# Mutating a minibinder against an Hcp1 family protein

The target is a type VI secretion system effector of the Hcp1 family, from Pseudomonadota.

Target sequence: MATNTYLQIEPVKGESTDKGHEDWIEVQSYSHGLSQPSSGPSGTGGRASARADFQPLTIMKLVDKASPDLNLFCATGKHIAKLKLEAWQDTGEKFCFWKYEMENAMISNISISGGGSDRPMESVSFVYDKISWTYTPAKDDGSKGTDVGPKSFDLKTNQGT

Starting binder sequence: SAYSAAQIRDALYLIKFLVRRIRYGGEEGEPFDESAYRDRLEFQVRRLLSSIPRYPKTEEEREYVRRLRRYLRRVLRRLQ

Predicted structure:
Amino acid sequence: MATNTYLQIEPVKGESTDKGHEDWIEVQSYSHGLSQPSSGPSGTGGRASARADFQPLTIMKLVDKASPDLNLFCATGKHIAKLKLEAWQDTGEKFCFWKYEMENAMISNISISGGGSDRPMESVSFVYDKISWTYTPAKDDGSKGTDVGPKSFDLKTNQGT
Amino acid sequence: SAYSAAQIRDALYLIKFLVRRIRYGGEEGEPFDESAYRDRLEFQVRRLLSSIPRYPKTEEEREYVRRLRRYLRRVLRRLQ
């Protein structure tokens, strides 16, 4: 099953020409995670001291026309109001099966690795104030199923919806 | 329980992000809840302080840990 992953960061333009994702950034791979520590009593009290550890969203992409802006964004700490990462597949119908949305983000790290015969690969990491997850299954006949989510978490208020 | 170097780096990037948000406020026209950011920042700083390795092995690591703790304590003082 072929998949395509796209990232939108307004106003940065990538090189996608796919319908519905014009000027989005093409993404090779992504990773994200979170954990709730099960640590013992370390002197913390109250609800505000019990928070999950949220990893940055980290992507791998080939260097493209977005890369100069992304490097400058990291260098200056540029605010990103919203970013969207969409993973698409075609199971008979082309649809987004996995989506991240993040609000009030910033690029915390960017690294480029070059030296081969192809375009360099770069790693970009994002920190954020709010995150949401949406999953969409395929039906047995390959058509788009019903969205599960979005489910959201606001790291400022430590509250989910 | 002790953070790896990568976990410390990620935590520091997050702390610096929160410090910037508090210093520069929200975007024009958006509500900005400074107290929520201060709460999150305090939590992250205290979490990192409690997660720094207790037994750094080299003098270079000990010096890094000392500078890191000094910075984090300075951030806490400014939070009042």

Every structure and every effect on binding described here comes from computation rather than experiment.

## The first helix and the loop after it

What happens when the binder's arginine 20 is changed to leucine and its arginine 21 to lysine?

The variant ranks far worse than the starting design, which remains the parent sequence. Binder Arg20 originally hydrogen-bonds to the backbone of target Thr76 and rests against Gly77, while Arg21 only grazes target His79, Asn104 and Asp129. A leucine side chain cannot make that hydrogen bond, but the variant has no reliable placement on the target, and neither mutation can be blamed alone.

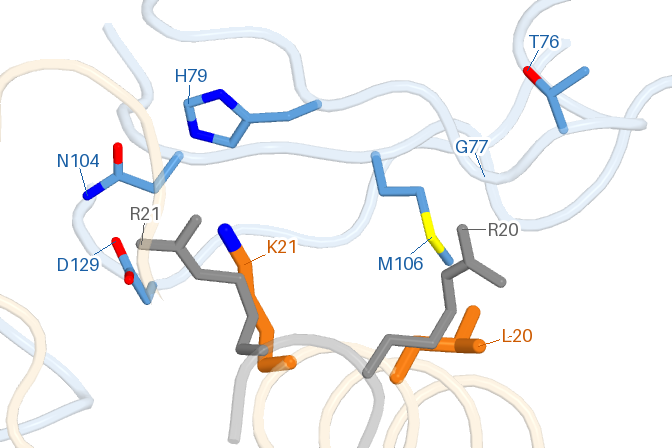
Arginine 20 to leucine and arginine 21 to lysine, with old side chains in gray, new ones in orange and target residues, including Thr76, Gly77 and His79, in blue. Throughout, dashed lines are the polar contacts of just the one model drawn; the discussion ignores those that don't recur across predictions.

How does changing the binder's glutamate 30 to serine affect the design?

A much weaker binder is expected. Glu30 sits in the loop, making only slight contact with target Asn104, and with serine the predicted complex becomes uncertain. So faint a contact does not explain the loss.

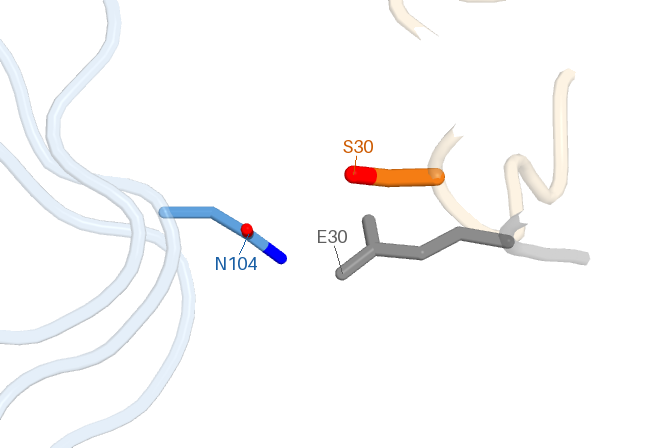
Glutamate 30 to serine, overlaid on the parent pose beside target Asn104.

## The second helix, the loop and the first helix

In the binder's second helix, what comes of changing phenylalanine 43 to histidine?

The ranking is about the same, and the parent sequence is retained. Phe43 lies against target Ala50 and Arg51, whereas histidine keeps only the Arg51 contact. A smaller, more polar ring apparently does a comparable job.

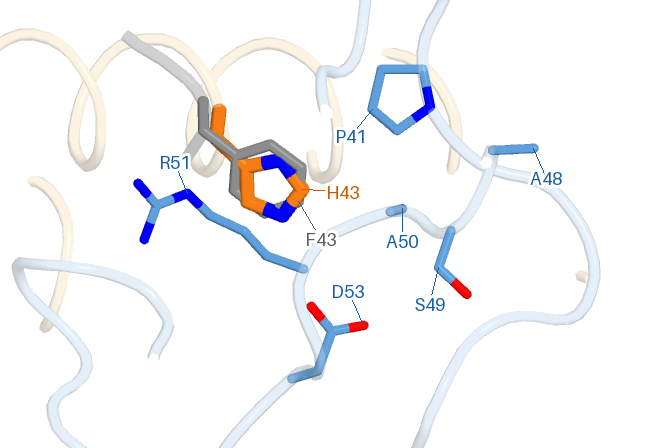
Phenylalanine 43 to histidine, near target Pro41, Ala50 and Arg51.

What if the binder's glutamate 27 is changed to glycine, along with arginine 73 to glutamate?

This pair ranks far worse. Glu27, in the loop, rests on target His79, while Arg73, in the third helix, has no consistent contact with the target. The variant cannot be positioned with confidence, and this comparison does not separate the two mutations.

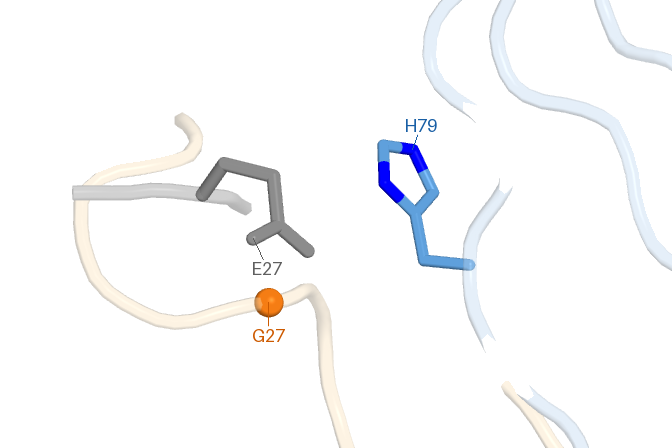
Glutamate 27 to glycine, beside target His79.

How does the binder fare with arginine 40 changed to phenylalanine?

It is expected to be a weaker binder. From the second helix, Arg40 hydrogen-bonds to the backbone of target Tyr128, forms a salt bridge with Asp129 and touches Leu155. Phenylalanine can make neither polar interaction and may offer too little in exchange, although its own contacts cannot be reliably modelled.

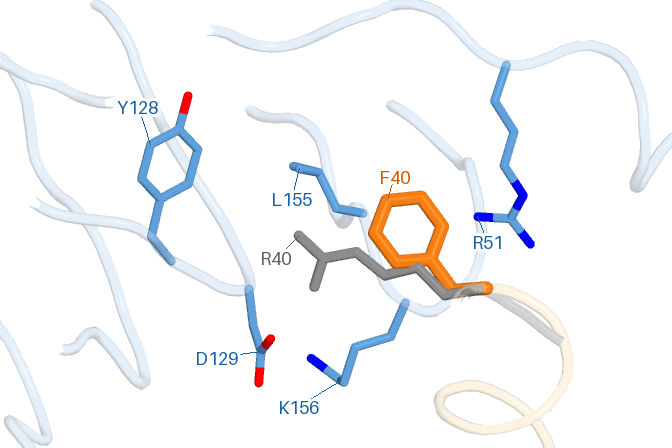
Arginine 40 to phenylalanine, overlaid on the parent pose near target Tyr128, Asp129 and Leu155.

What does the binder mutation glutamate 27 to glycine do by itself?

It ranks far worse, so the earlier change at position 73 is not needed for a large loss. Again no dependable complex emerges. Glycine removes the side chain that meets target His79 and may also make the loop more flexible.

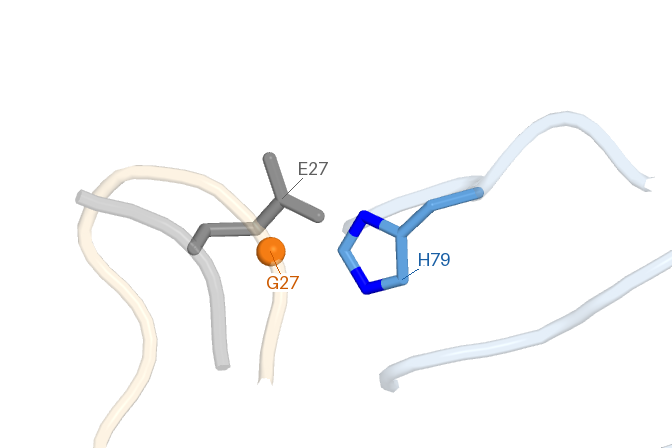
Glutamate 27 to glycine, overlaid on the parent pose beside target His79.

What follows from changing the binder's aspartate 10 to phenylalanine and glutamate 27 to glutamine?

The prediction is a much weaker binder, with no clear placement on the target. In the parent sequence, Asp10 of the first helix touches target Pro56, and Glu27 touches target His79. Glutamine preserves the shape of glutamate without its charge, so charge may matter, but the bulky ring at position 10 could equally be responsible.

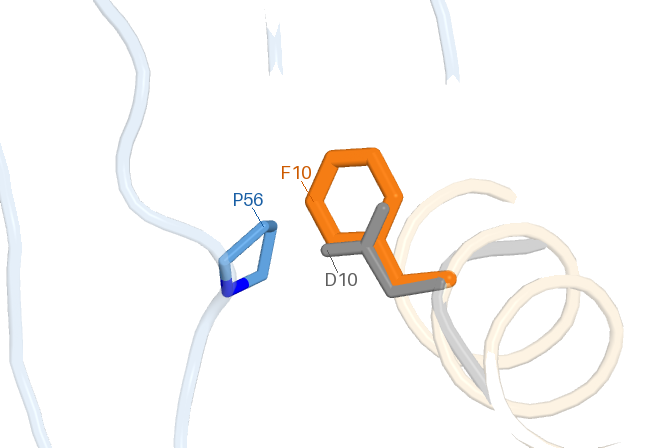
Aspartate 10 to phenylalanine, overlaid on the parent pose beside target Pro56.

Back on the binder's second helix, what is the effect of tyrosine 37 to glutamate?

The variant ranks far worse, leaving the starting design as the parent sequence. Tyr37 hydrogen-bonds to target Asp129 and lies against both Asp129 and Lys156. Glutamate removes the ring and would bring a negative charge toward the aspartate. Repulsion and lost packing are plausible causes, though the variant's binding geometry is unresolved.

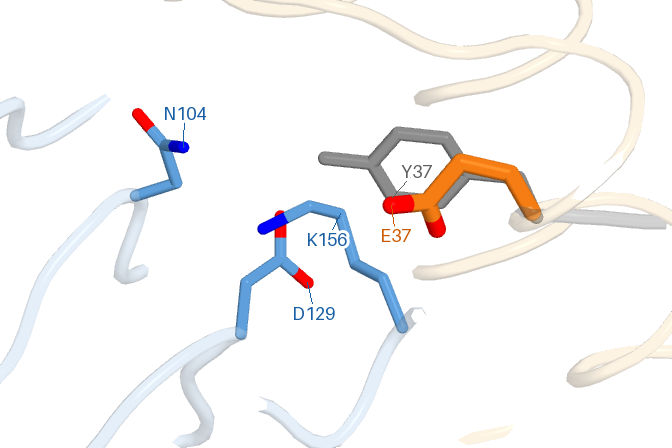
Tyrosine 37 to glutamate, overlaid on the parent pose near target Asp129 and Lys156.

## Around target Pro41 and Arg51

How does changing the binder's phenylalanine 43 to tyrosine compare?

It ranks better and becomes the parent sequence. Tyr43 keeps the contacts with target Ala50 and Arg51, reaches Pro41 and hydrogen-bonds to the Arg51 backbone. The gain probably comes from adding a hydroxyl while preserving the ring. Nearby, binder Arg47 trades its salt bridge with target Asp53 for a hydrogen bond to the backbone of target Ser39.

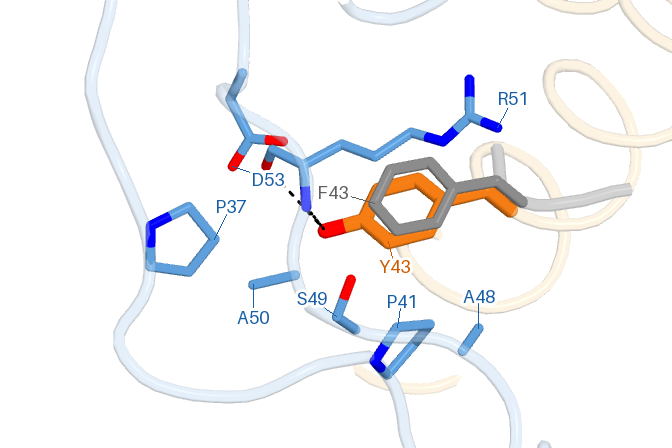
Phenylalanine 43 to tyrosine, near target Pro41, Ala50 and Arg51.

One turn along the same binder helix, what does arginine 47 to leucine do?

Weaker binding is expected, so Arg47 stays. The arginine touches target Pro37 and Pro41 and bonds to the Ser39 backbone, whereas leucine retains only Pro41. Binder Leu14 also loses its contact with target Val127. A shorter, nonpolar side chain seems less suited to this stretch of the target.

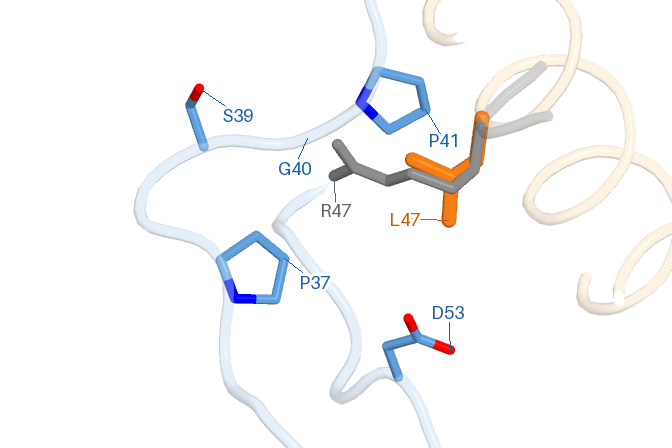
Arginine 47 to leucine, near target Pro37, Ser39 and Pro41.

What results from changing the binder's arginine 40 to tryptophan?

This variant ranks far better and is carried forward with Tyr43. Trp40 gives up the hydrogen bond to target Tyr128 and the salt bridge with Asp129, but lies against Arg51, Asp129, Leu155 and Lys156. Target Asp129 also loses its contact with binder Phe17 and a salt bridge with binder Arg21.

Arginine and lysine have long hydrocarbon stems, and a broad indole ring covering such a surface plausibly outweighs the lost polar bonds. Phenylalanine may be too small to do likewise, although that variant also lacks Tyr43.

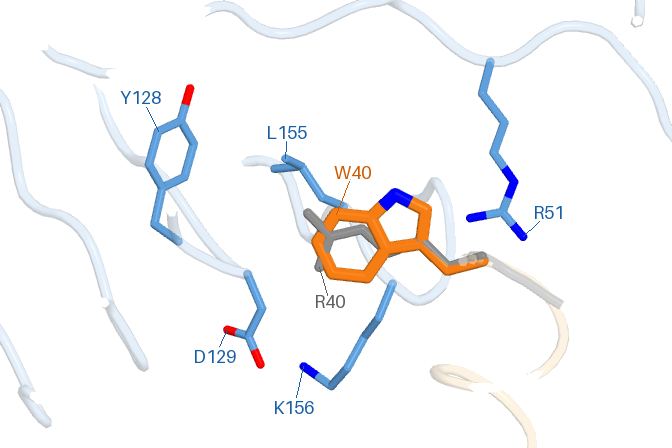
Arginine 40 to tryptophan, among target Arg51, Tyr128, Asp129, Leu155 and Lys156.

## Across the first and second helices

In the binder's first helix, what happens on changing arginine 21 to aspartate?

The design is expected to be a much weaker binder. Arg21 now hydrogen-bonds to target His79 in the parent sequence, while the aspartate variant yields no trustworthy arrangement. Aspartate is shorter and oppositely charged, so it probably cannot reproduce that interaction.

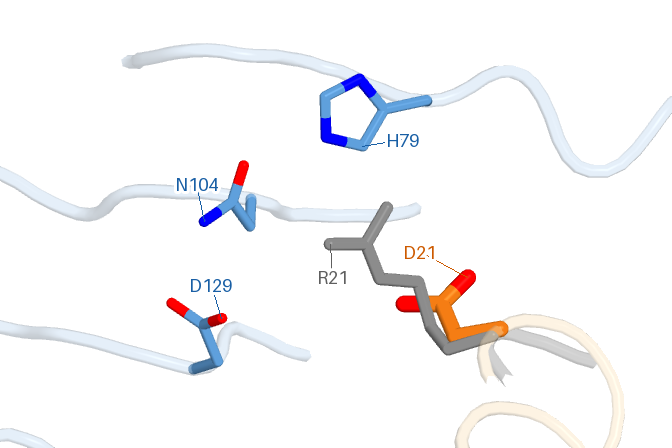
Arginine 21 to aspartate, overlaid on the parent pose near target His79, Asn104 and Asp129.

How do the binder mutations leucine 14 to methionine and tyrosine 43 to serine fare together?

They rank worse. Met14, in the first helix, settles against target Val127, which leucine only brushes, but Ser43 keeps just a trace of contact with target Arg51. The binder shifts: its Tyr3 hydrogen-bonds to target Asp53, and its Phe17 and Arg21 meet target Tyr128 and Asn104, respectively. Meanwhile, binder Arg46 and Arg47 leave target Pro41, and Arg47 loses its bond to Ser39. Removing the tyrosine ring is a plausible cause, but neither mutation is tested alone.

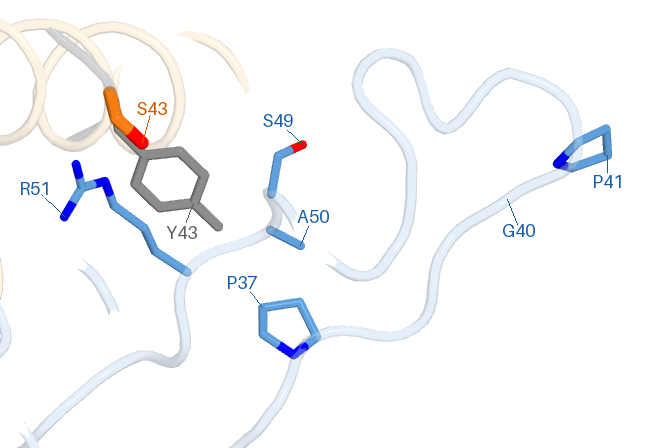
Tyrosine 43 to serine, near target Pro41, Ala50 and Arg51.

What if tyrosine 43 to serine is instead paired with the binder's tyrosine 24 to arginine?

The ranking is far worse, and neither mutation is kept. Tyr24, in the first helix, has no lasting target contact, whereas Tyr43 engages target Pro41, Ala50 and Arg51. The new complex is too uncertain to read. Both Ser43 variants lose ground, which casts suspicion on serine without isolating it.

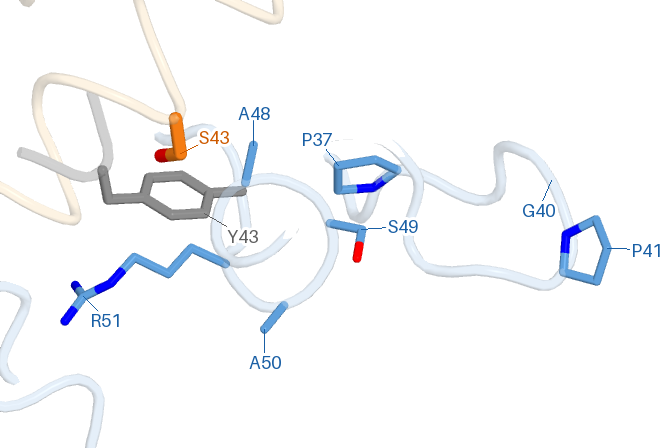
Tyrosine 43 to serine, with target Pro37, Pro41, Ala50 and Arg51.

What is the result of changing the binder's tyrosine 24 to arginine and arginine 47 to lysine?

A stronger binder is expected, and both mutations join the parent sequence. Position 24 still makes no consistent contact with the target. Lys47 only skims target Pro37, Pro41 and Asp53, without arginine's bond to Ser39, while binder Arg21 gains a contact with target Asn104. These contacts do not clearly explain the improvement, and the credit cannot be divided.

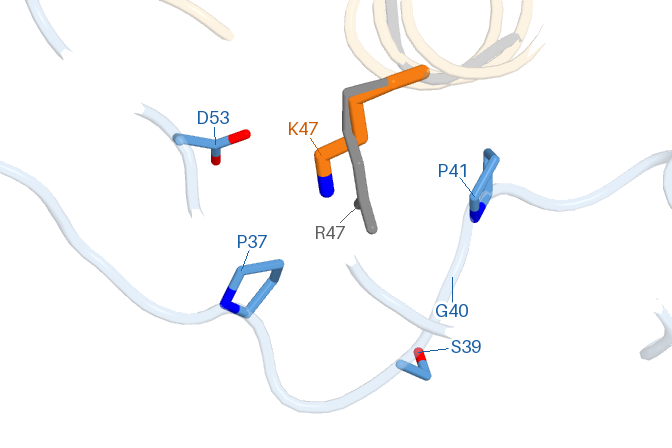
Arginine 47 to lysine, near target Pro37, Ser39, Pro41 and Asp53.

How does the binder respond to arginine 21 to tyrosine?

It ranks far worse. Arg21 hydrogen-bonds to target His79 and leans on Asn104, but tyrosine scarcely meets either. Hydrogen bonds also disappear between binder Tyr13 and target Asn109, and between binder Arg20 and the target Gly77 backbone. As with aspartate, the result suggests that this site favors arginine's flexible reach and hydrogen-bonding tip.

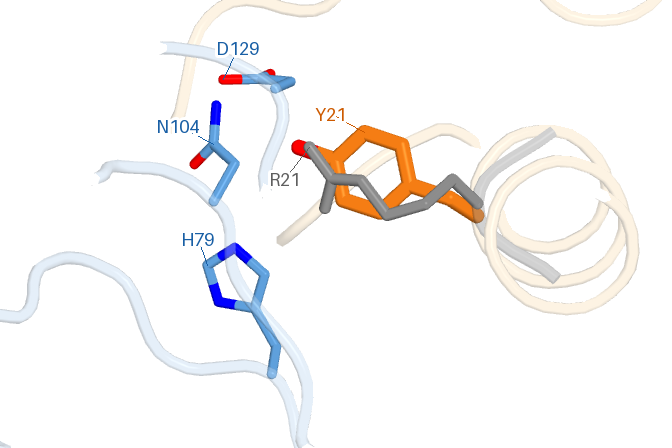
Arginine 21 to tyrosine, near target His79, Asn104 and Asp129.

On the binder's second helix, what does arginine 46 to aspartate do?

The variant is expected to be a weaker binder, so Arg46 is retained. Arginine touches target Pro41, and aspartate keeps that contact while adding Thr44. The contacts therefore do not account for the loss, though the charge reversal may contribute.

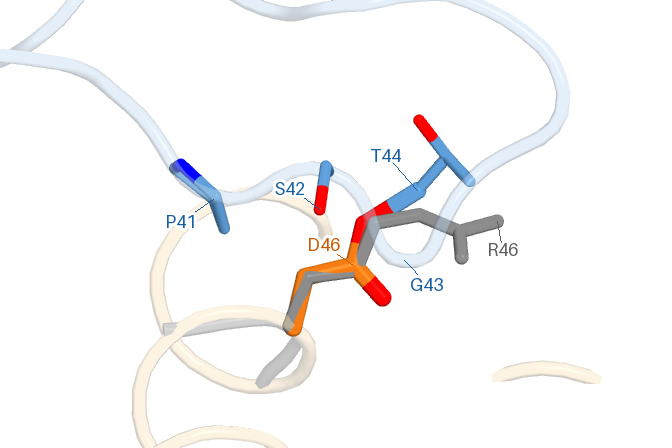
Arginine 46 to aspartate, beside target Pro41, Ser42, Gly43 and Thr44.

## The whole interface

The best design carries tyrosine 24 to arginine, arginine 40 to tryptophan, phenylalanine 43 to tyrosine and arginine 47 to lysine. It ranks far better than the start, and its interface is predicted with confidence.

Final binder sequence: SAYSAAQIRDALYLIKFLVRRIRRGGEEGEPFDESAYRDWLEYQVRKLLSSIPRYPKTEEEREYVRRLRRYLRRVLRRLQ

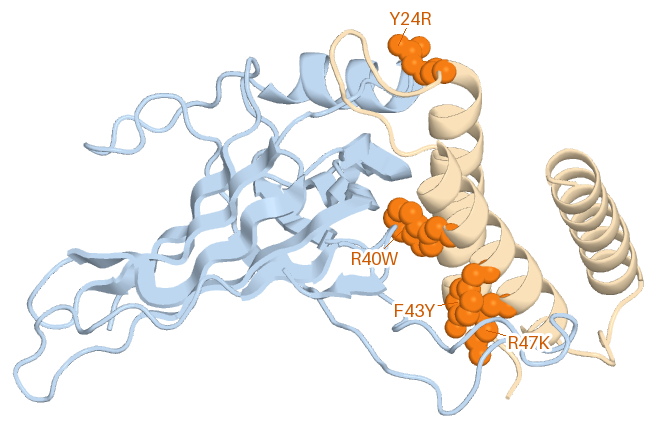
The final complex, with the target in pale blue, the binder in pale orange and the side chains that differ from the start as orange spheres.

The predictions favor an aromatic face on the binder's second helix. Position 40 prefers a broad tryptophan ring against target Arg51, Asp129, Leu155 and Lys156. Positions 37 and 43 prefer tyrosines, which combine packing with hydrogen bonds to target Asp129 and the Arg51 backbone, respectively.

Around target His79, the favored binder residues are Arg21 and Glu27. The modelled interface also places binder Asp10 on target Pro56, Tyr13 on Ser108 and Asn109, Phe17 on Met106, Val127 and Tyr128, and Arg20 on the backbone of Thr76 and Gly77, though no variant isolates their contributions. Long, positively charged side chains appear to suit binder positions 46 and 47, with Lys47 supported only in combination with Arg24.

The predictions argue against acidic residues at binder positions 21, 37 and 46, tyrosine at 21, phenylalanine at 40, leucine at 47 and probably serine at 43. They also disfavor trimming the loop glutamates to Gly27 or Ser30, even though that loop makes little contact with the target.